# A helical minibinder against an Aspergillus lipid transfer protein

A lone tyrosine marked this site on the Aspergillus phosphatidylglycerol/phosphatidylinositol transfer protein. It sat on a strand near acidic loops, while a lysine-rich strand ran along the site's other end. All structures and outcomes here were computed, and none was measured in an assay.

Target sequence: MYSSFLFFTLFALSIALQFPITPPYFHVSNSWSYTDCGTPDDVLQIERISLNPDPPSAGKPCEVKITGTVNDIIEEGAYADVAVKLGRIKILKKTFDVCEAFRDYNTTIQCPVKPGSYEVTHTVHLPREIPLARYNIDAMGFTVNEDDMLCLKFVADFRFPPK

Starting binder, 73 residues: DRRVVEAFEFFYNQYLDNMKEKRKVLERRVRYYEKAGDRAKIRQLYRDFRAEDRRAYRDMIRNFREAARALLA

Predicted starting complex, target first:
């Protein structure tokens, strides 16, 4: 038996699991944007994130393509902290085991991730019941030994869906 | 009020799920430092985890209180 609180949890998990990475260049559209809050010393340098379709629609699949450079090995114990906020309220705050997530989603990239250039494509399914709101999503990744891996800030605006 | 009880359960279960994931990550990081023989770092990891657990619990209570006030308003 599901409540409206479970709906927010499912939405936040969907977003958190779907958008791990953003580069220093903004991809800006009317429905979403991101900022790279990291430094050049970050282990994962994101070069591009693209969505198909863009903008994405609730209840429909969306293909996410991410390109980037890994500057140092990513090993078991790497993690990411994700916070999703609606206004002042954190509706999700969750830590993800990065290598476990790669296994769970059966991505082509798997730990240990060697230094190099990568392109990862993943199709995500957005829930049909996304509250019409503007979401702020903070994602920070760290290696097993606490080196900075990633810092991204997303804005996803579902207040005015297309059509 | 049943909505207040449901709000508490939502935030409390989210807190529990998050701390379960953090413990899995902690265990992998402890194994990493065990191989390196860095016992001081392992002690720091456990200390930091306990501090984070206390902070996460307080944050859960704060979020629940804010939601409860909205429901009772």
């Amino acid at each position: 038996m599901y409540s409206s609180f479970l709906f927010f949890t499912l939405f936040a998990l969907s977003i958190a699991l779907q958008f791990p990475i953003t580069p220093p260049y903004f991809h800006v559209s009317n429905s979403w944007s991101y900022t790279d809050c990291g430094t050049p010393d970050d282990v994962l340098q994101i070069e591009r994130i693209s969505l198909n379709p863009d903008p994405p629609s609730a209840g429909k699949p969306c293909e996410v393509k991410i390109t980037g450079t890994v500057n140092d090995i990513i090993e078991e114990g790497a993690y990411a902290d994700v916070a999703v906020k609606l206004g002042r309220i954190k509706i999700l705050k969750k830590t993800f085991d990065v290598c476990e997530a790669f296994r769970d989603y059966n991505t082509t990239i798997q730990c240990p991730v060697k230094p190099g250039s990568y392109e990862v494509t993943h199709t995500v399914h957005l829930p049909r019941e996304i509250p019409l709101a503007r979401y702020n999503i903070d994602a920070m990744g760290f290696t097993v030994n606490e080196d900075d891996m990633l810092c991204l800030k997303f804005v996803a605006d579902f207040r005015f869906p297309p059509k | 009020d049943r909505r207040v009880v449901e709000a508490f359960e939502f935030f409390y279960n989210q807190y529990l799920d998050n701390m379960k994931e953090k413990r899995k990550v902690l265990e992998r990081r402890v194994r990493y430092y065990e191989k390196a023989g860095d016992r001081a770092k392992i002690r720091q990891l456990y200390r930091d985890f306990r501090a984070e657990d206390r902070r996460a619990y307080r944050d859960m209570i704060r979020n629940f209180r804010e939601a409860a006030r909205a429901l009772l308003a």

The binder's first helix lay along the lysine-rich strand and crossed that tyrosine, target Y79. Each mutant was built from and compared with the reference, the best design up to that point.

## The two ends of the contact surface

F11Y added a hydroxyl to a first-helix ring that had no steady target contact. Introduced into the reference, it produced a predicted loss in binding. The tyrosine lay against target K90 and hydrogen-bonded to its backbone, but binder N18 lost its bond to the backbone of target K93, perhaps a poor trade.

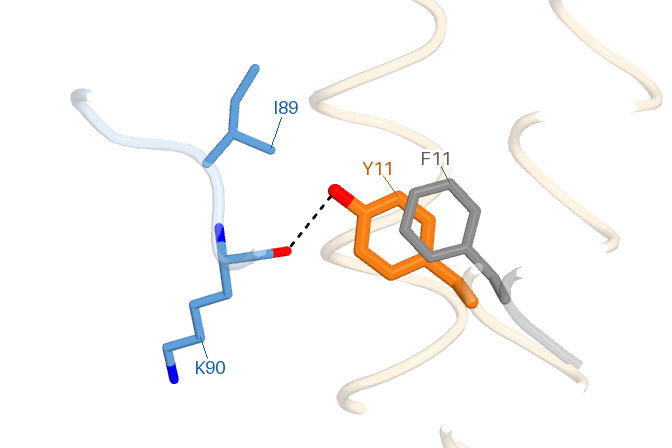
F11Y near target I89 and K90, with the old side chain gray, the new one orange and target residues blue. The close-ups each come from a single predicted structure, whose polar contacts are dashed; the discussion ignores those that don't recur across predictions.

R29Y replaced an arginine that rested on target G77, Y79 and V144, hydrogen-bonded to the V144 backbone and formed a salt bridge with E146. The model suggested a far less potent binder. No reliable pose emerged, probably because a rigid, neutral ring could not reproduce arginine's reach and charge.

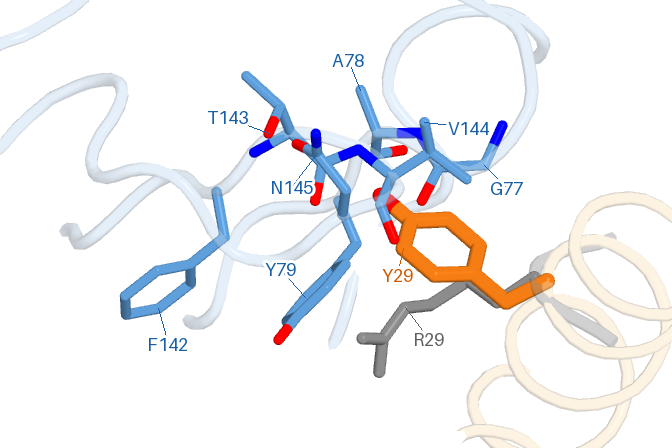
R29Y laid onto the earlier pose, near target G77, Y79 and V144.

Y33F and E52Y came together. Binder Y33 had leaned on target N145, while E52, on the second helix, only grazed target K93. Carrying both, the binder was predicted to attach more firmly. F33 kept the N145 contact, Y52 settled against K93, and binder N18 shifted its hydrogen bonding toward target T95. Better packing may have helped, though neither mutation was tested alone. This mutant became the reference.

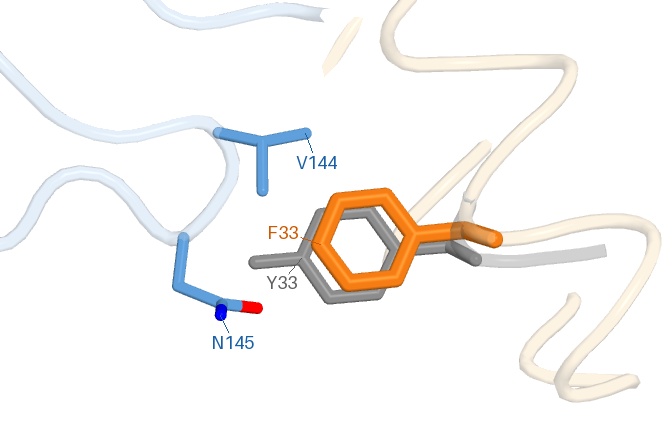
Y33F beside target V144 and N145.

R29L and A67K changed the arginine paired with target E146 and a second-helix alanine that brushed target I89. Together they produced a large predicted loss in binding. The model found no dependable pose. Leucine, like tyrosine, lacked arginine's charged tip, a plausible cause, although K67 may have contributed.

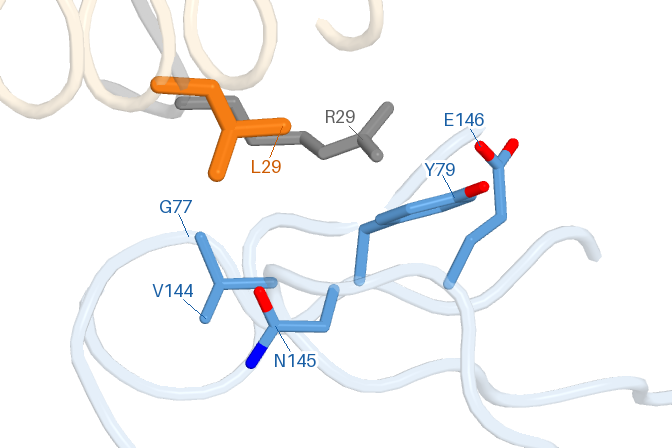
R29L laid onto the earlier pose, near target Y79, V144 and E146.

F11Y was tried in the new reference, where F11 rested on target I89. It rendered the binder less potent in the prediction. Y11 made no lasting contact, and binder N63 lost its hold on target I89 and K90. In both backgrounds, the hydroxyl seemed to unsettle other contacts.

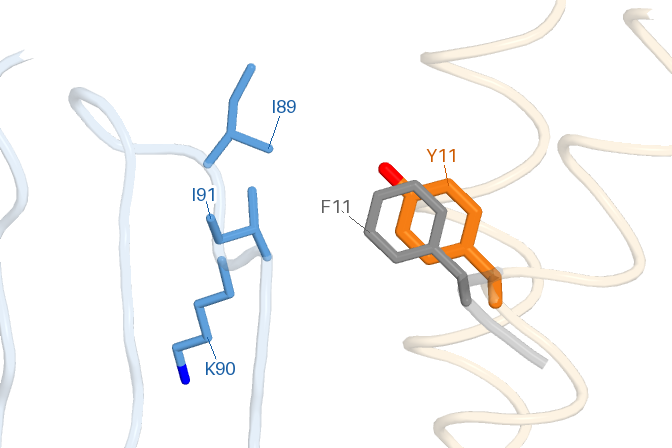
F11Y beside target I89, K90 and I91.

## The middle and far end of the first helix

K24M and F33Y altered a lysine salt-bridged to target E100 and the ring lying on target N145. This mutant was expected to attach far less firmly. It had no trustworthy pose. Since the starting design had accommodated Y33, suspicion fell on the lysine's removal, but the effects were not separated.

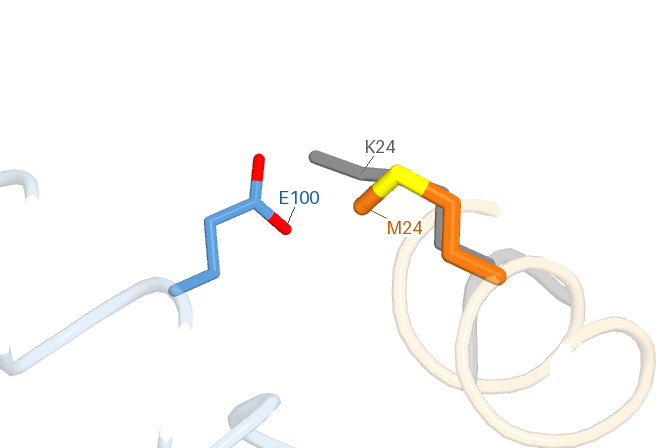
K24M near target E100.

K22T and F33M replaced a lysine that paired with target D81 and lay on T95, along with the ring on target N145. The pair produced a large computed loss in binding. No convincing complex formed. Threonine could not supply the salt bridge and suits helices poorly, but losing the ring may also have mattered.

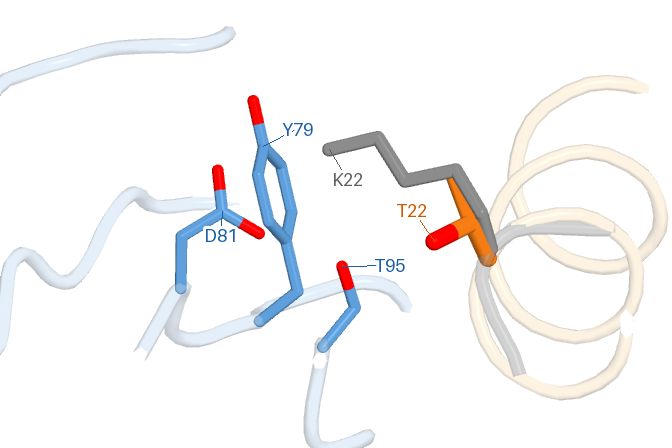
K22T laid onto the earlier pose, near target Y79, D81 and T95.

N18D changed an asparagine that lay against target K93 and K94 and hydrogen-bonded to T95, including its backbone. The binder was predicted to be far less potent. D18 hardly reached those residues, and binder F11 and N63 came off target I89, although Y52 gained a hydrogen bond to target K93. Aspartate cannot donate a side-chain hydrogen bond as asparagine can, which probably outweighed any attraction to the lysines.

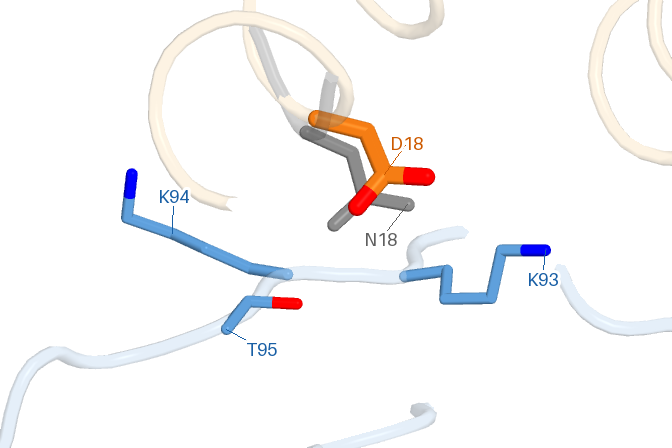
N18D beside target K93, K94 and T95.

Y32I swapped out a ring resting on target V144. Carrying it, the binder was modelled to attach about as firmly as before. I32 touched both V144 and target E76, suggesting that a ring was unnecessary here. The reference was unchanged.

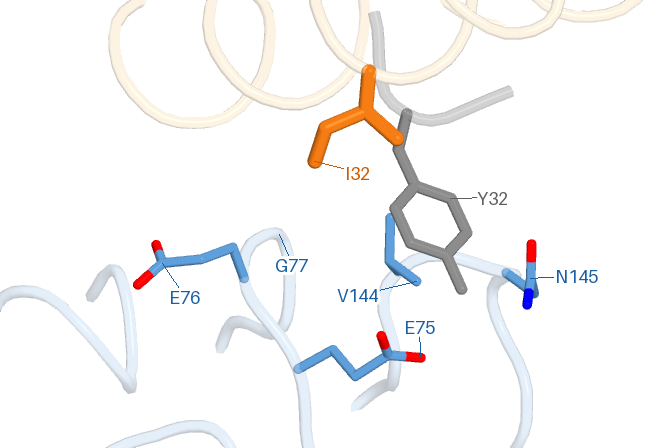
Y32I near target E76, V144 and N145.

## The basic edge and the acidic patch

N63D altered a second-helix asparagine that lay on target I89 and K90 and hydrogen-bonded to the K90 backbone. It produced a predicted gain in binding and was carried forward. D63 retained only the I89 contact, so the contacts did not explain the gain.

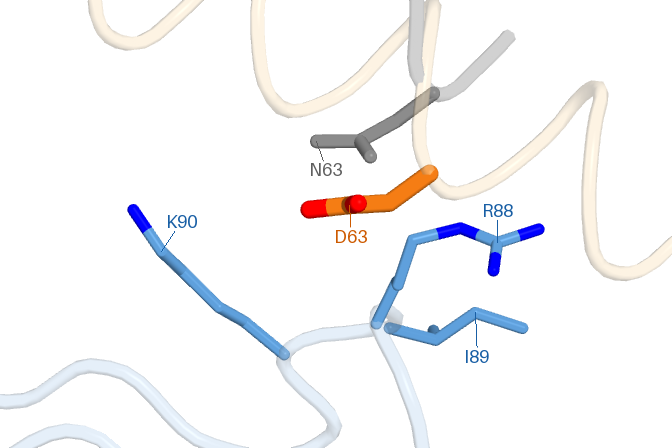
N63D beside target R88, I89 and K90.

R28G and D59E changed an arginine salt-bridged to target E76 and D97, near the like-charged R103, and an aspartate that skimmed target K90. The model rated the mutant less potent. E59 formed salt bridges with target K90 and K93, but G28 lost contact and binder D17 lost its pairing with target K94. Glycine may have cost both surface coverage and helix stability, though its share was uncertain.

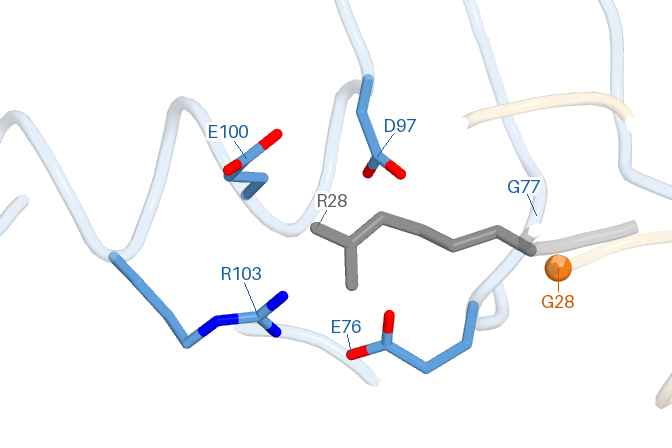
R28G near target E76, D97 and R103.

Q14E, K22E and D63E were combined. Binder Q14 had touched target L92 and hydrogen-bonded to the I91 backbone, K22 had paired with target D81, and D63 had rested on target I89. The mutant was expected to attach less firmly. It took a different pose, with E14 at target I89 and K90, E22 paired with target K153 but close to D138, and E63 scarcely reaching I89. Reversing the charge opposite D81 may have driven the move.

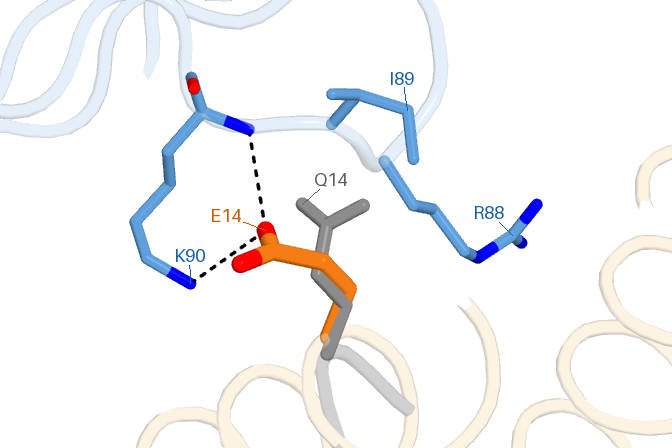
Q14E near target R88, I89 and K90, with the old binder laid onto the new pose.

R28W and E66K replaced the arginine paired with target E76 and D97 and a glutamate that paired with target R88 and touched I89. They produced essentially no net change in predicted binding, and the reference stood. W28 lay on target E76 and G77, while K66 stayed on I89 and hydrogen-bonded to the R88 backbone. These contacts may have made up for the lost salt bridges, or the mutations may have offset each other.

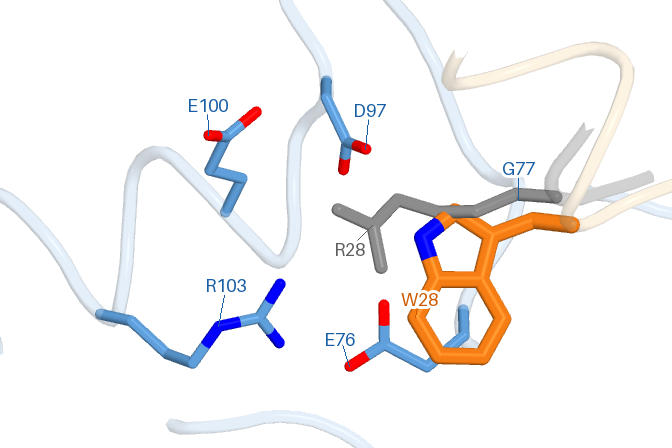
R28W near target E76, G77 and D97.

## Along the strand and beside the loops

Q14N shortened the glutamine that touched target L92 and bonded to the I91 backbone. It rendered the binder more potent in the model and entered the reference. N14 kept L92 and bonded to the backbone of target K93 instead, while binder D17 and Y52 lost their contacts with target K94 and K93, respectively. The shorter amide may have fitted the strand better.

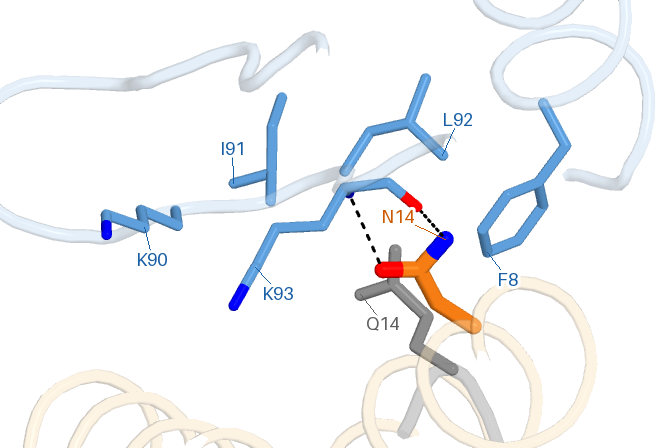
Q14N beside target I91, L92 and K93.

E21D, R28K and Y32H came together. Binder E21 had paired with target K94 but sat near the like-charged E100, R28 had bridged target E76 and D97, and Y32 had touched target V144 and hydrogen-bonded to E75. Carrying all three, the binder was predicted to attach more firmly, and it became the reference. D21 kept the K94 salt bridge while clearing E100, K28 preserved the arginine's contacts, and H32 stayed on V144 without the E75 bond. Reduced repulsion was a possible reason, but no mutation was isolated. Binder K24 lost its salt bridge to target E100, so that pairing appeared dispensable here.

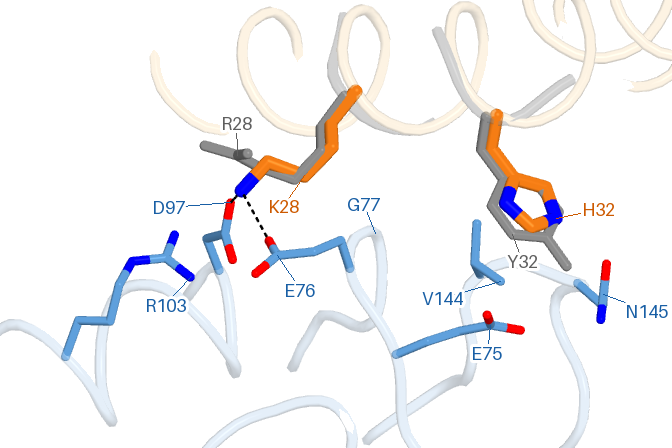
R28K and Y32H near target E75, E76, D97 and V144.

D63S replaced an aspartate now lying on target I89 and K90. It left predicted binding about the same and was not kept. S63 hydrogen-bonded to the K90 backbone, and binder D59 formed salt bridges with target K90 and K93, perhaps compensating for the missing charge.

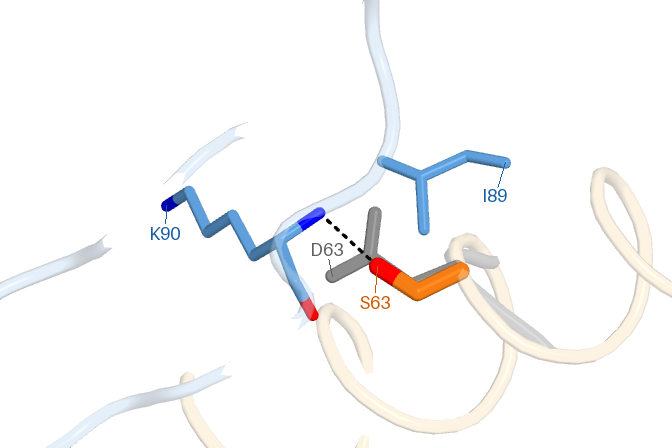
D63S near target I89 and K90, with the old binder laid onto the new pose.

## What the target favored

The best design carried Q14N, E21D, R28K, Y32H, Y33F, E52Y and N63D. It was predicted to bind far better than the starting design, with a confidently modelled interface.

Final binder: DRRVVEAFEFFYNNYLDNMKDKRKVLEKRVRHFEKAGDRAKIRQLYRDFRAYDRRAYRDMIRDFREAARALLA

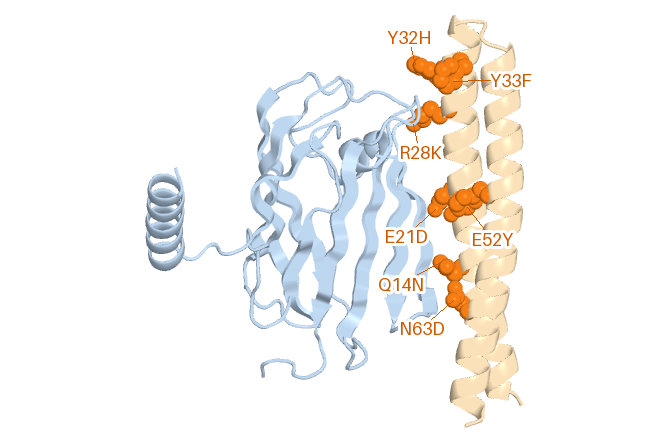
The final complex, with the target pale blue, the binder pale orange and side chains that differ from the start as orange spheres.

The predictions favored a first helix that matched the target's changing chemistry. Along the strand, that meant phenylalanine at binder position 11 against target I89, and neutral asparagines at 14 and 18 bonding to the backbone of target K93 and T95. Farther along, binder D21 faced target K94, K22 faced target D81, and V25 covered target Y79. Arginine at binder position 29, reaching target V144 and E146, appeared especially hard to replace.

Other binder positions seemed more forgiving. Position 28 accommodated arginine, lysine or tryptophan, 32 took tyrosine, isoleucine or histidine, and 63 did about equally well with aspartate or serine. The favored design kept phenylalanine at 33 against target N145.

The predictions argued most clearly against tyrosine at binder position 11, aspartate at 18 and losing the arginine at 29. With less certainty, because other mutations accompanied them, they also disfavored glycine at 28 and removing the lysine at 22 or 24.